Fitting a nanobody to ribosomal RNA large subunit methyltransferase E

A protein surface that mixes oily side chains with charges of both signs poses an awkward problem. A binder has to cover the oily parts while leaving every polar group either a partner or access to water. This site on ribosomal RNA large subunit methyltransferase E was such a surface, made mostly of a helix and neighboring loops. All structures and binding outcomes here were predicted by computer, and none was measured.

The target sequence: MPYKPRDYYAKKAKQEKYPARSVYKIKEADQKYRLLRRGQKVLDLGAAPGSWSKYALEKVGKNGLVVGVDLSPVKISAPNFVFLQQDIFELNPEELCEKASVSAFDAVLSDMAPKTTGDRSGDHFRSVHLAKRALEIAEKVLKPSGVFFVKVFEGEAFPGFVDEVKKRIGPVKRFRPKSTRSESREIFVLARKEK

The starting nanobody: QVQLQESGGGLVQAGGSLRLSCAVSGSISSIKIMGWYRQAPGKQREFVASILNDINKNYRDSVKGRFTISRDNAKNTVYLQMNSLKPEDTAVYYCNAGPGVYPPGSPNYKYWGQGTQVTVSS

A model of the two together, with the target as the first chain:
């Protein structure tokens, strides 16, 4: 990956009025894989501070829907944005769908990661717990042909996680954004639900 | 404040089994992820297994298929069933617990037990 200065994407996000630089990860993936389209219903797990939700709202348009879930608040005011301030480990997918007035989603997105601690092995396994929870939710709420897109830190449990996604959702692609810092082990897993 | 009490360690011959328990008490409503680490003499502490729920568990590769982590939420207790033990499994085993790896601002694995010795003789 080409190296960028430490704050390049943070500065670009500010210029383009996004809350955080993480938006360029979903934007790059969407440009490459066509994750989001007009009219779609999108679930954004770990939505705070709102960069991915804002991007998704731009892509799905006024006739689409974005549902964000996080313990931290999100500053987005849009008629087609629904925010649930909840812990994703306690979230009930059926209640989520009821509260958002949907039966299923076209896309389930997760940019969730633990705070890094210097314990790379522990951070990896913590990230896999989050990714597996996102997978559990996605399996219950994704439409046929819906897309699952999740961040995880590479490590010992990553191949097993990929195998679970293949089995429970569908064929997997791995994606590492150009905006990812060179020392980061973060990677994204993309799968489309087979039916 | 959270307190962790480990039990179930001991001396066992290779091929044998042990079951470790870790009871959690105190302000437990914030505990989401529980797990086990181990430390052999002269080595760094290493991850063994962790659990969110029955379908969301992690194991280091060297213990997969031999160790099983489980939890009883009614008793606020996590268990590590260790089968087919090898001399390489000899270590002090530490229970840990935390509010989870999500969301931001929550401590990650801040609570540790005192450890319980597992010794596997050849």
């Amino acid at each position: 990956m080409p190296y960028k200065p430490r704050d390049y994407y943070a500065k670009k996000a500010k210029q383009e009025k996004y809350p955080a630089r993480s938006v360029y990860k979903i934007k790059e993936a969407d440009q490459k894989y066509r994750l989001l389209r007009r009219g779609q219903k999108v679930l954004d797990l770990g939505a705070a501070p709102g960069s991915w939700s804002k991007y998704a709202l731009e892509k799905v348009g006024k006739n689409g829907l974005v549902v964000g879930v996080d313990l931290s608040p999100v500053k987005i005011s849009a008629p087609n944005f629904v925010f649930l301030q909840q812990d994703i480990f306690e979230l009930n997918p059926e209640e989520l769908c009821e509260k958002a007035s949907v039966s299923a989603f076209d896309a389930v997105l997760s940019d969730m990661a633990p705070k890094t601690t210097g314990d790379r092995s522990g951070d990896h396994f913590r990230s896999v717990h989050l990714a597996k929870r996102a997978l559990e939710i996605a399996e219950k709420v994704l439409k046929p042909s819906g897309v699952f897109f999740v961040k995880v830190f590479e490590g010992e449990a990553f191949p097993g996680f990929v195998d679970e996604v293949k089995k429970r959702i569908g064929p997997v692609k791995r994606f590492r954004p150009k905006s990812t810092r060179s020392e980061s082990r973060e990677i994204f897993v993309l799968a489309r639900k087979e039916k | 404040q959270v307190q962790l009490q480990e039990s179930g360690g001991g001396l066992v011959q290779a091929g044998g089994s042990l079951r470790l328990s870790c009871a959690v008490s105190g302000s437990i409503s914030s505990i989401k992820i529980m797990g086990w680490y181990r430390q052999a003499p002269g080595k760094q502490r290493e991850f063994v297994a962790s659990i969110l729920n029955d379908i969301n568990k992690n194991y280091r590769d060297s213990v997969k298929g031999r160790f099983t982590i489980s939890r009883d939420n009614a008793k606020n207790t996590v268990y590590l069933q260790m089968n087919s033990l090898k001399p390489e499994d000899t270590a002090v085993y530490y229970c840990n617990a935390g509010p989870g790896v999500y969301p931001p601002g929550s401590p990650n694995y801040k609570y540790w037990g005192q450890g319980t010795q597992v010794t596997v003789s050849s």

Residues are numbered sequentially along each chain, without an antibody numbering scheme. At the start, the binder's CDR2 loop lay against the target helix around H129, CDR1 met target D87, F89 and E90, and CDR3 reached toward target L71 and L130. Each variant was compared with the parent sequence, meaning the best design up to that point.

Due to K57R in CDR2 and Y109F in CDR3, the predicted interaction was undermined. Binder K57 had hydrogen-bonded to target K132 through its backbone, whereas R57 only grazed target S101 in a different pose. Position 109 had no steady contact either way. The contacts did not explain why such conservative mutations moved the binder, and neither was kept.

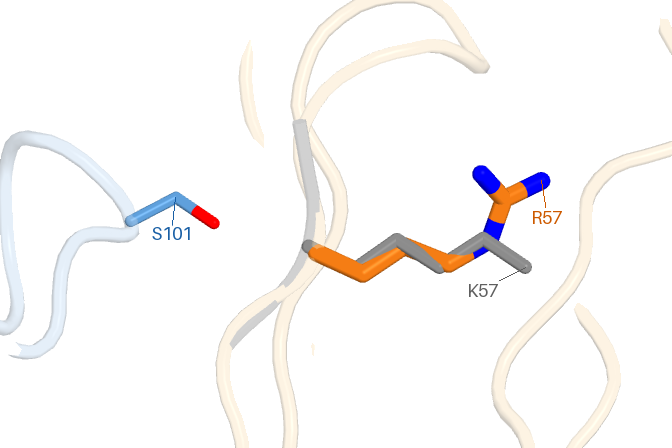
K57R near target S101, with the old binder overlaid on the new pose and, as in all close-ups, the old side chain gray, the new one orange and target residues blue. Here and below, any dashes link polar atoms that lie close in one sampled model; a bond that most other predictions lack is treated as absent in the text.

The S50N variant, changed in CDR2, was predicted to bind far less strongly. The small serine had rested against target H129 and hydrogen-bonded to it. Asparagine instead made hydrogen bonds to target E98 and S101, with the binder docked differently. The larger amide may not have fitted beside the histidine.

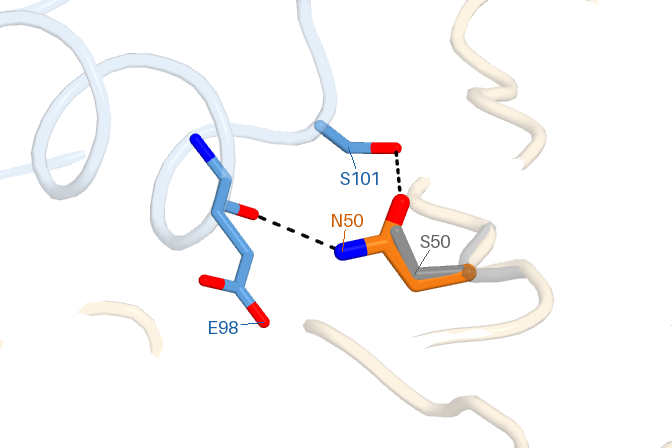
S50N with target E98 and S101, the old binder overlaid on the new pose.

I33Q in CDR1 with L52Y in CDR2 made a much worse binder in the prediction. Binder I33 had lain against target H129 and L52 against target F89, but the variant could not be placed reliably. Both mutations brought polar groups to hydrocarbon contacts, and either could have been responsible.

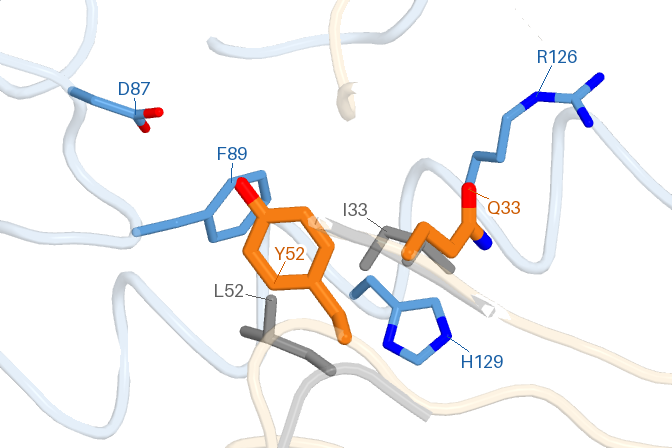
I33Q and L52Y overlaid on the parent's pose, near target F89 and H129.

The K32P variant lost much of its predicted affinity. This CDR1 lysine had formed salt bridges with target D87 and E90 while leaning on F89. With proline, no dependable pose emerged. Proline removes the positive charge and restricts the backbone, so both the pairing and the loop's shape may have suffered.

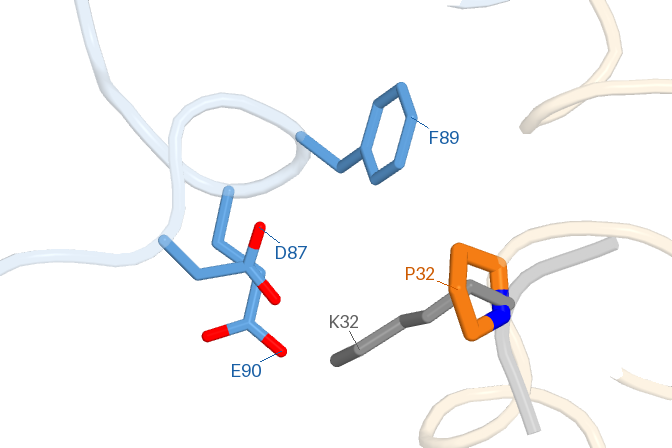
K32P overlaid on the parent's pose, near target D87, F89 and E90.

The effect of K110E on modelled binding was favorable. The CDR3 lysine had made no lasting contact, while glutamate lay against target R126 and formed a salt bridge with it. The charge reversal plausibly turned repulsion into attraction. Elsewhere, binder K32, I33 and Y102 gained packing against target E90, F89 and K115, respectively. This variant became the parent sequence.

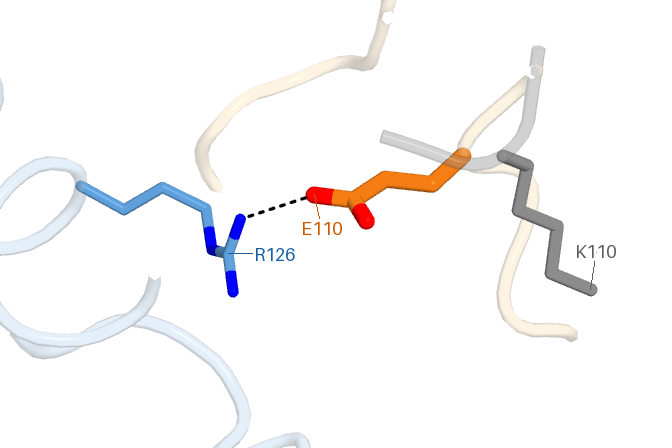
K110E with target R126.

Given N56S in CDR2 and N108W in CDR3, predicted binding dropped sharply. Binder N56 had hydrogen-bonded to both the backbone and side chain of target H129 and touched K132. The shorter serine kept only the side-chain bond. Tryptophan reached target K115 and R126, where this parent's N108 had no steady contact, but CDR1 lost packing on target F89 and E90. The new contacts apparently did not offset the losses, and the pair was discarded.

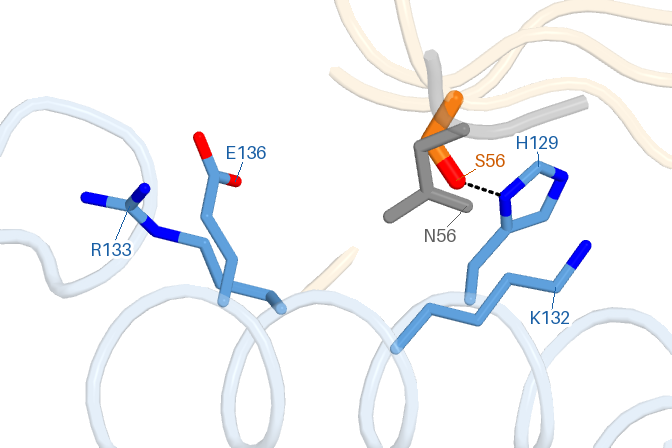
N56S with target H129, K132, R133 and E136.

Due to N58D in CDR2 and S106V in CDR3, the modelled interaction was badly undermined. Binder N58 had nestled among target F125, V128 and H129, hydrogen-bonding to the F125 backbone and to H129 and K132. Binder S106 had bonded to target K115 through its backbone. The variant had no credible pose. Aspartate lacks the amide's hydrogen-bond donor, a likely problem, though the valine may also have contributed.

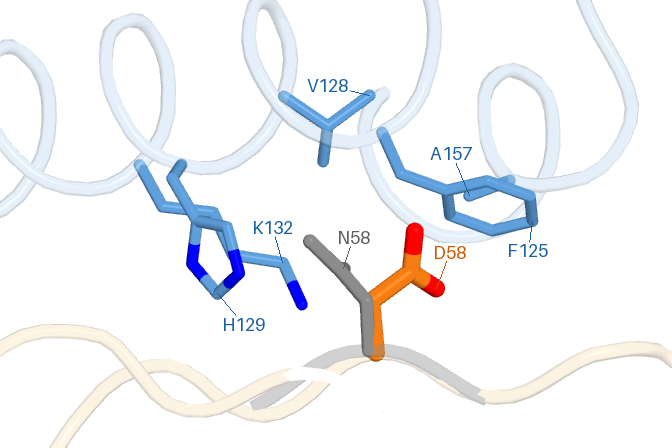
N58D overlaid on the parent's pose, near target F125, V128, H129 and K132.

The variant with K57I in CDR2 and V101N in CDR3 was predicted to bind more strongly. Isoleucine kept the backbone hydrogen bond to target K132, and asparagine touched target L71, F89 and L130 just as valine had, so the contacts did not explain the gain. Removing a positive charge near target K132 may have helped, but neither mutation was tested alone. Both were carried forward.

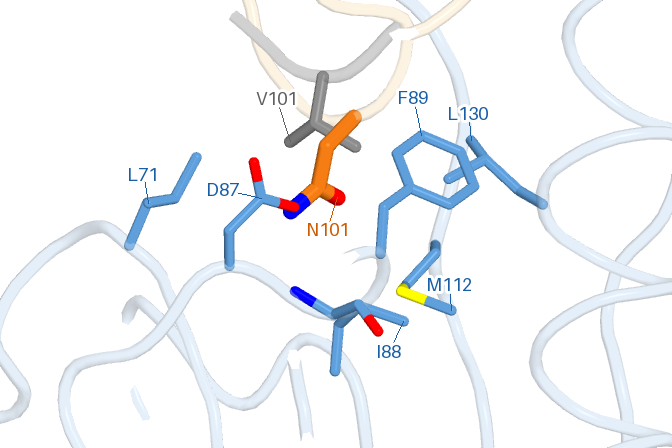
V101N with target L71, F89 and L130.

N58Y gave a far worse predicted binder. The asparagine's hydrogen bonds to target F125, H129 and K132 gave way to a model with no trustworthy placement. Coming alone, this mutation showed that position 58 itself was sensitive. A bulky ring probably could neither fit the space nor reproduce the amide's bonds.

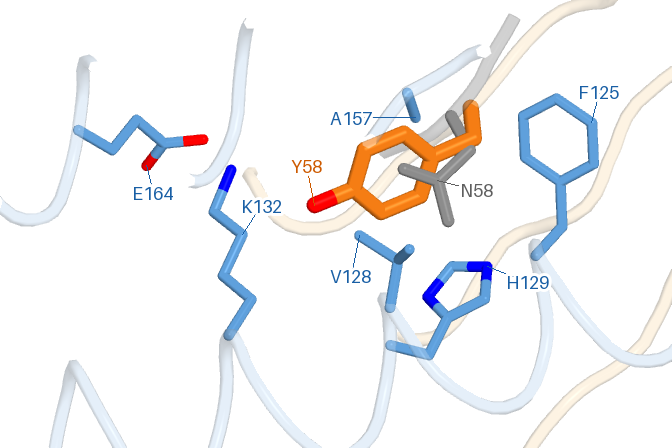
N58Y with target F125, V128, H129 and K132.

The variant carrying K32S in CDR1 and Y102L in CDR3 lost a great deal of computed affinity. Serine still touched target F89 but gave up the lysine's salt bridge and packing with E90. Position 102 had no steady contact in this parent or the variant. Packing also disappeared between binder N101 and target F89, and between binder E110 and target R126. As with K32P, the missing charge was a plausible cause, though Y102L could not be excluded.

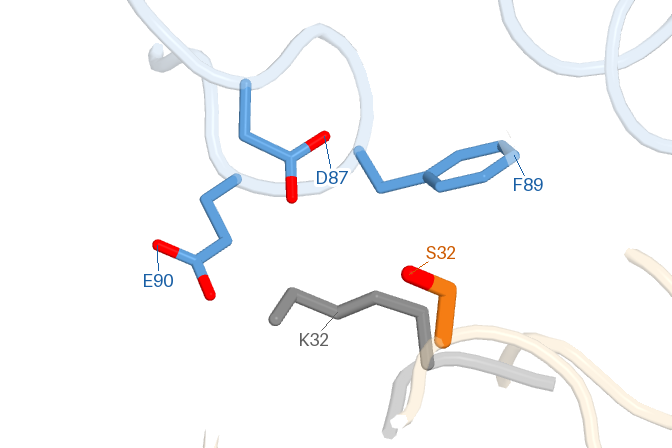
K32S with target D87, F89 and E90.

The effect of L52F in CDR2 together with N108W was predicted to be favorable. Phenylalanine kept leucine's contact with target F89 and extended to R133. Tryptophan lay against target K115, T117 and R126, where asparagine had held nothing steadily. Aromatic faces suit the long, positively charged side chains of arginine and lysine. Binder N53 also gained a hydrogen bond to target E136 and binder P104 met target S72, while binder E110 lost its packing on R126 but kept the salt bridge. This became the parent sequence, which suggested that the earlier loss with N108W owed more to N56S.

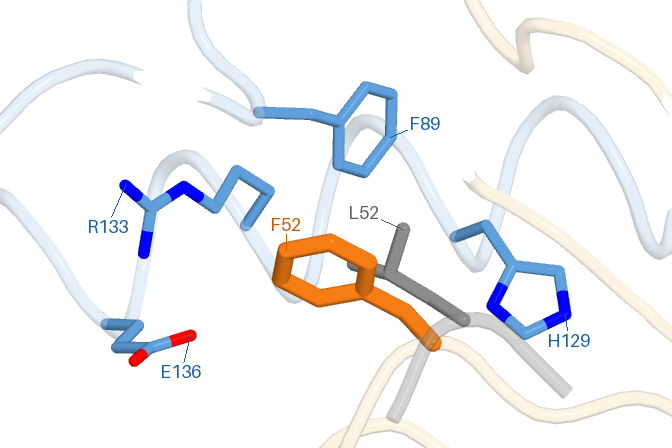
L52F with target F89, H129, R133 and E136.

Given the reversions F52L and N101V, modelled binding dropped. Leucine no longer reached target R133, and valine kept target L71 and F89 but missed L130. The bond from binder N53 to target E136 vanished, as did the packing of binder N56 on target H129. Tryptophan at 108 was thus not enough to sustain the parent's standing, although the two reversions could not be separated. F52 and N101 stayed.

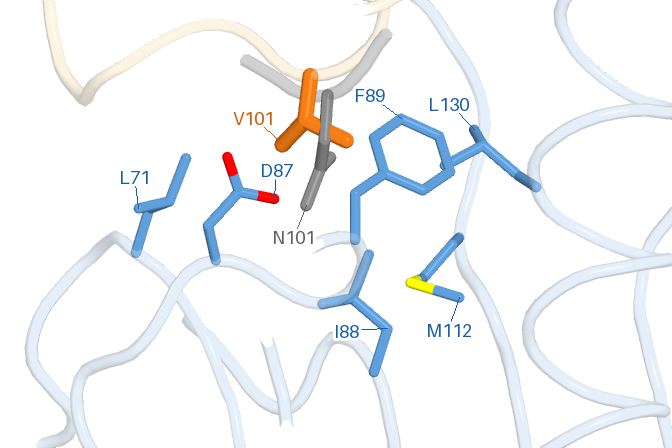
N101V with target L71, F89 and L130.

Due to F52N, the predicted interaction was severely undermined. The binder's ring had spanned target F89 and R133, whereas asparagine found no steady partner and the pose changed. Together with the leucine variants, this suggested that the position needed a sizeable nonpolar surface.

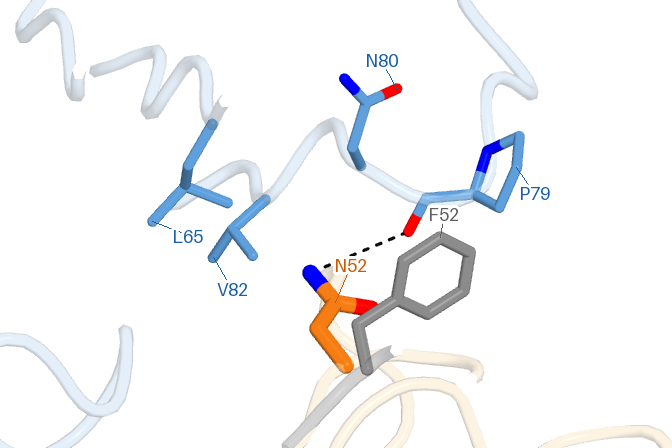
F52N near target L65, P79, N80 and V82, the old binder overlaid on the new pose.

The variant with N58R and Y59G, both in CDR2, was expected to bind far less strongly. No reliable pose remained. Arginine replaced the compact amide with a long positive side chain near target K132, and glycine may have loosened the backbone where tyrosine had only brushed target F125 and E156. Either could have hurt, but the result matched the other replacements of N58.

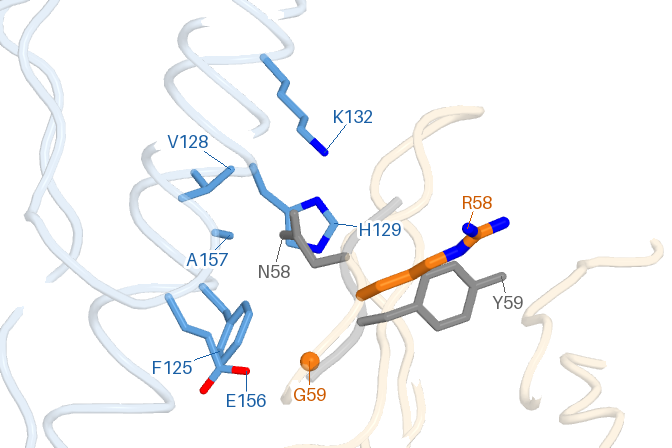
N58R and Y59G overlaid on the parent's pose, near target F125, H129, K132 and E156.

S50A in CDR2 with G100N in CDR3 yielded a much worse binder by prediction, one that could not be docked with confidence. Alanine removed the hydroxyl that had bonded to target H129. Asparagine added bulk where glycine had just skimmed target F89 and L130. A lost hydrogen bond and crowding were both reasonable explanations.

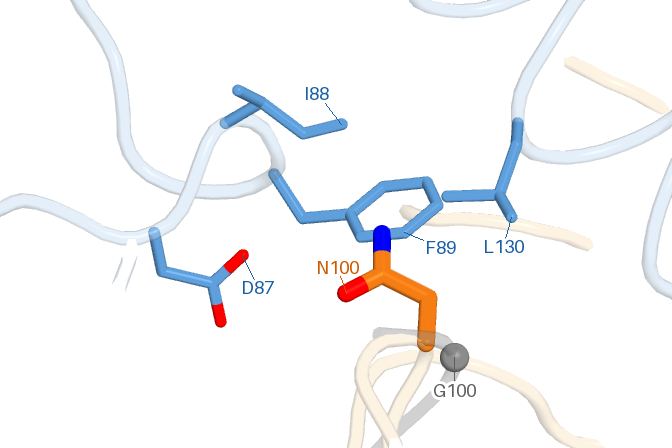
G100N overlaid on the parent's pose, near target F89 and L130.

The S50W and I51M variant, altered in CDR2, lost much of its expected affinity and had no convincing pose. Binder I51 had scarcely met target H129, while S50 had bonded directly to it, making tryptophan the likelier culprit. With the asparagine and alanine variants, this hinted that position 50 needed both small size and a hydroxyl.

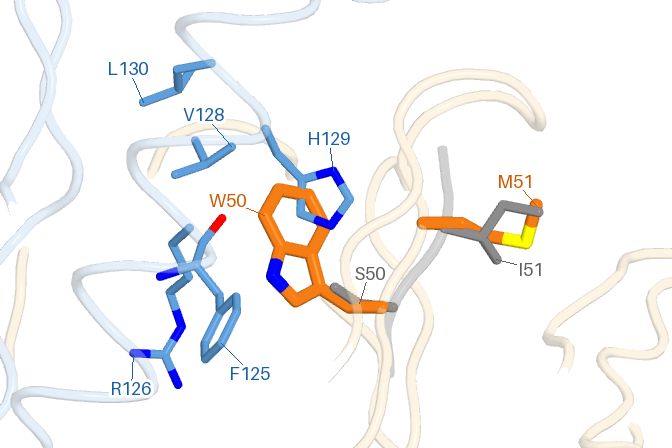
S50W and I51M overlaid on the parent's pose, near target F125, H129 and L130.

The effect of E110S on computed binding was strongly detrimental. Glutamate had formed the salt bridge with target R126, and with short, neutral serine the binder's placement became uncertain. This suggested that K110E had done more than remove a repulsive lysine, and that the negative charge itself mattered.

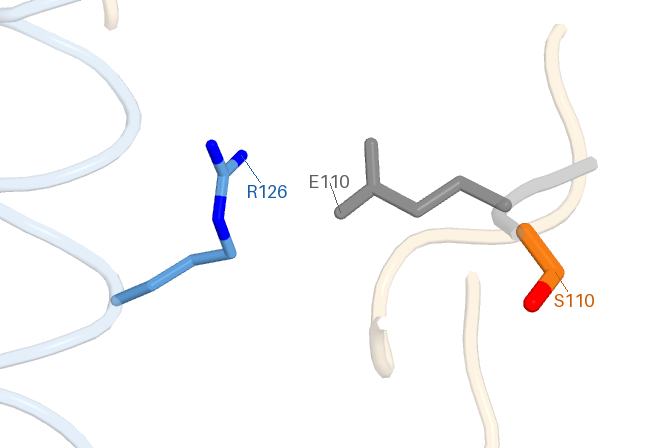
E110S with target R126.

Given Y59F, predicted binding stayed about level. Tyrosine had lightly brushed target F125 and E156, and phenylalanine brushed only F125. The hydroxyl seemed to contribute little at this edge of the interface, and the parent sequence was retained.

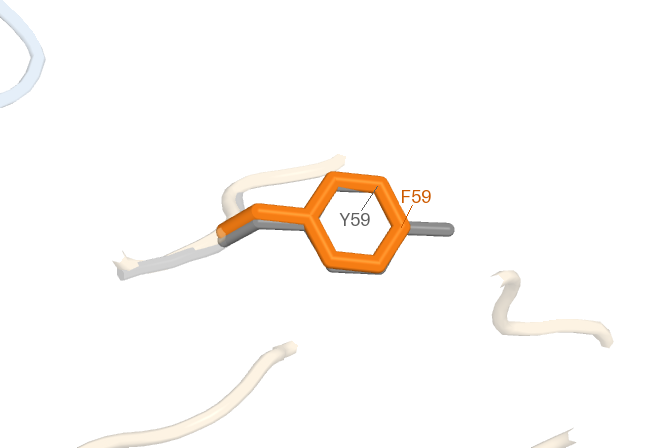
Y59F, with no target residue close enough to be drawn.

The best design overall carried L52F, K57I, V101N, N108W and K110E. It was predicted to bind far better than the starting nanobody, with a confidently modelled interface.

Its sequence: QVQLQESGGGLVQAGGSLRLSCAVSGSISSIKIMGWYRQAPGKQREFVASIFNDININYRDSVKGRFTISRDNAKNTVYLQMNSLKPEDTAVYYCNAGPGNYPPGSPWYEYWGQGTQVTVSS

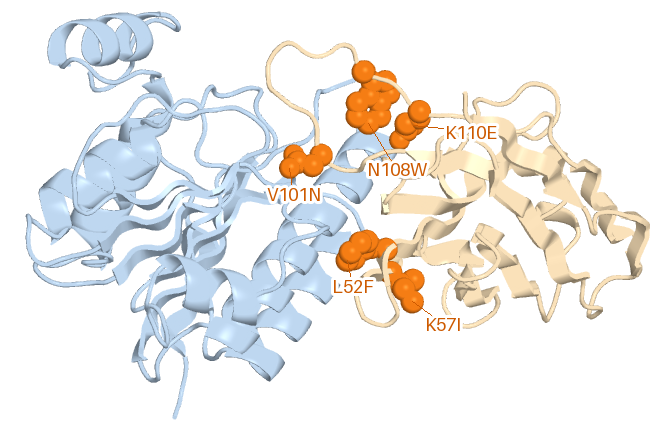
The final complex, with the target pale blue, the binder pale orange and side chains that differ from the start as orange spheres.

Against this target, the predictions favored compact polar side chains facing the helix around target H129: serine at binder position 50 and asparagine at 56 and 58. They favored complementary charges on either side, with binder K32 meeting target E90 and binder E110 meeting target R126. Phenylalanine at binder 52 suited target F89 and R133, and binder I33 lay against target F89 and H129. Tryptophan at 108, covering target K115, T117 and R126, belonged to the best design along with I57 and N101, though none of these was shown to help alone.

The changes to avoid, according to the same predictions, were enlarging binder S50 or removing its hydroxyl, replacing N58, shortening N56, putting a polar group at 52, and giving up the charge at 32 or 110. Some of these cautions rested on paired mutations and were less certain. Overall, the models favored keeping the hydrogen bonds around target H129 intact while adding charge pairing and aromatic contact around them.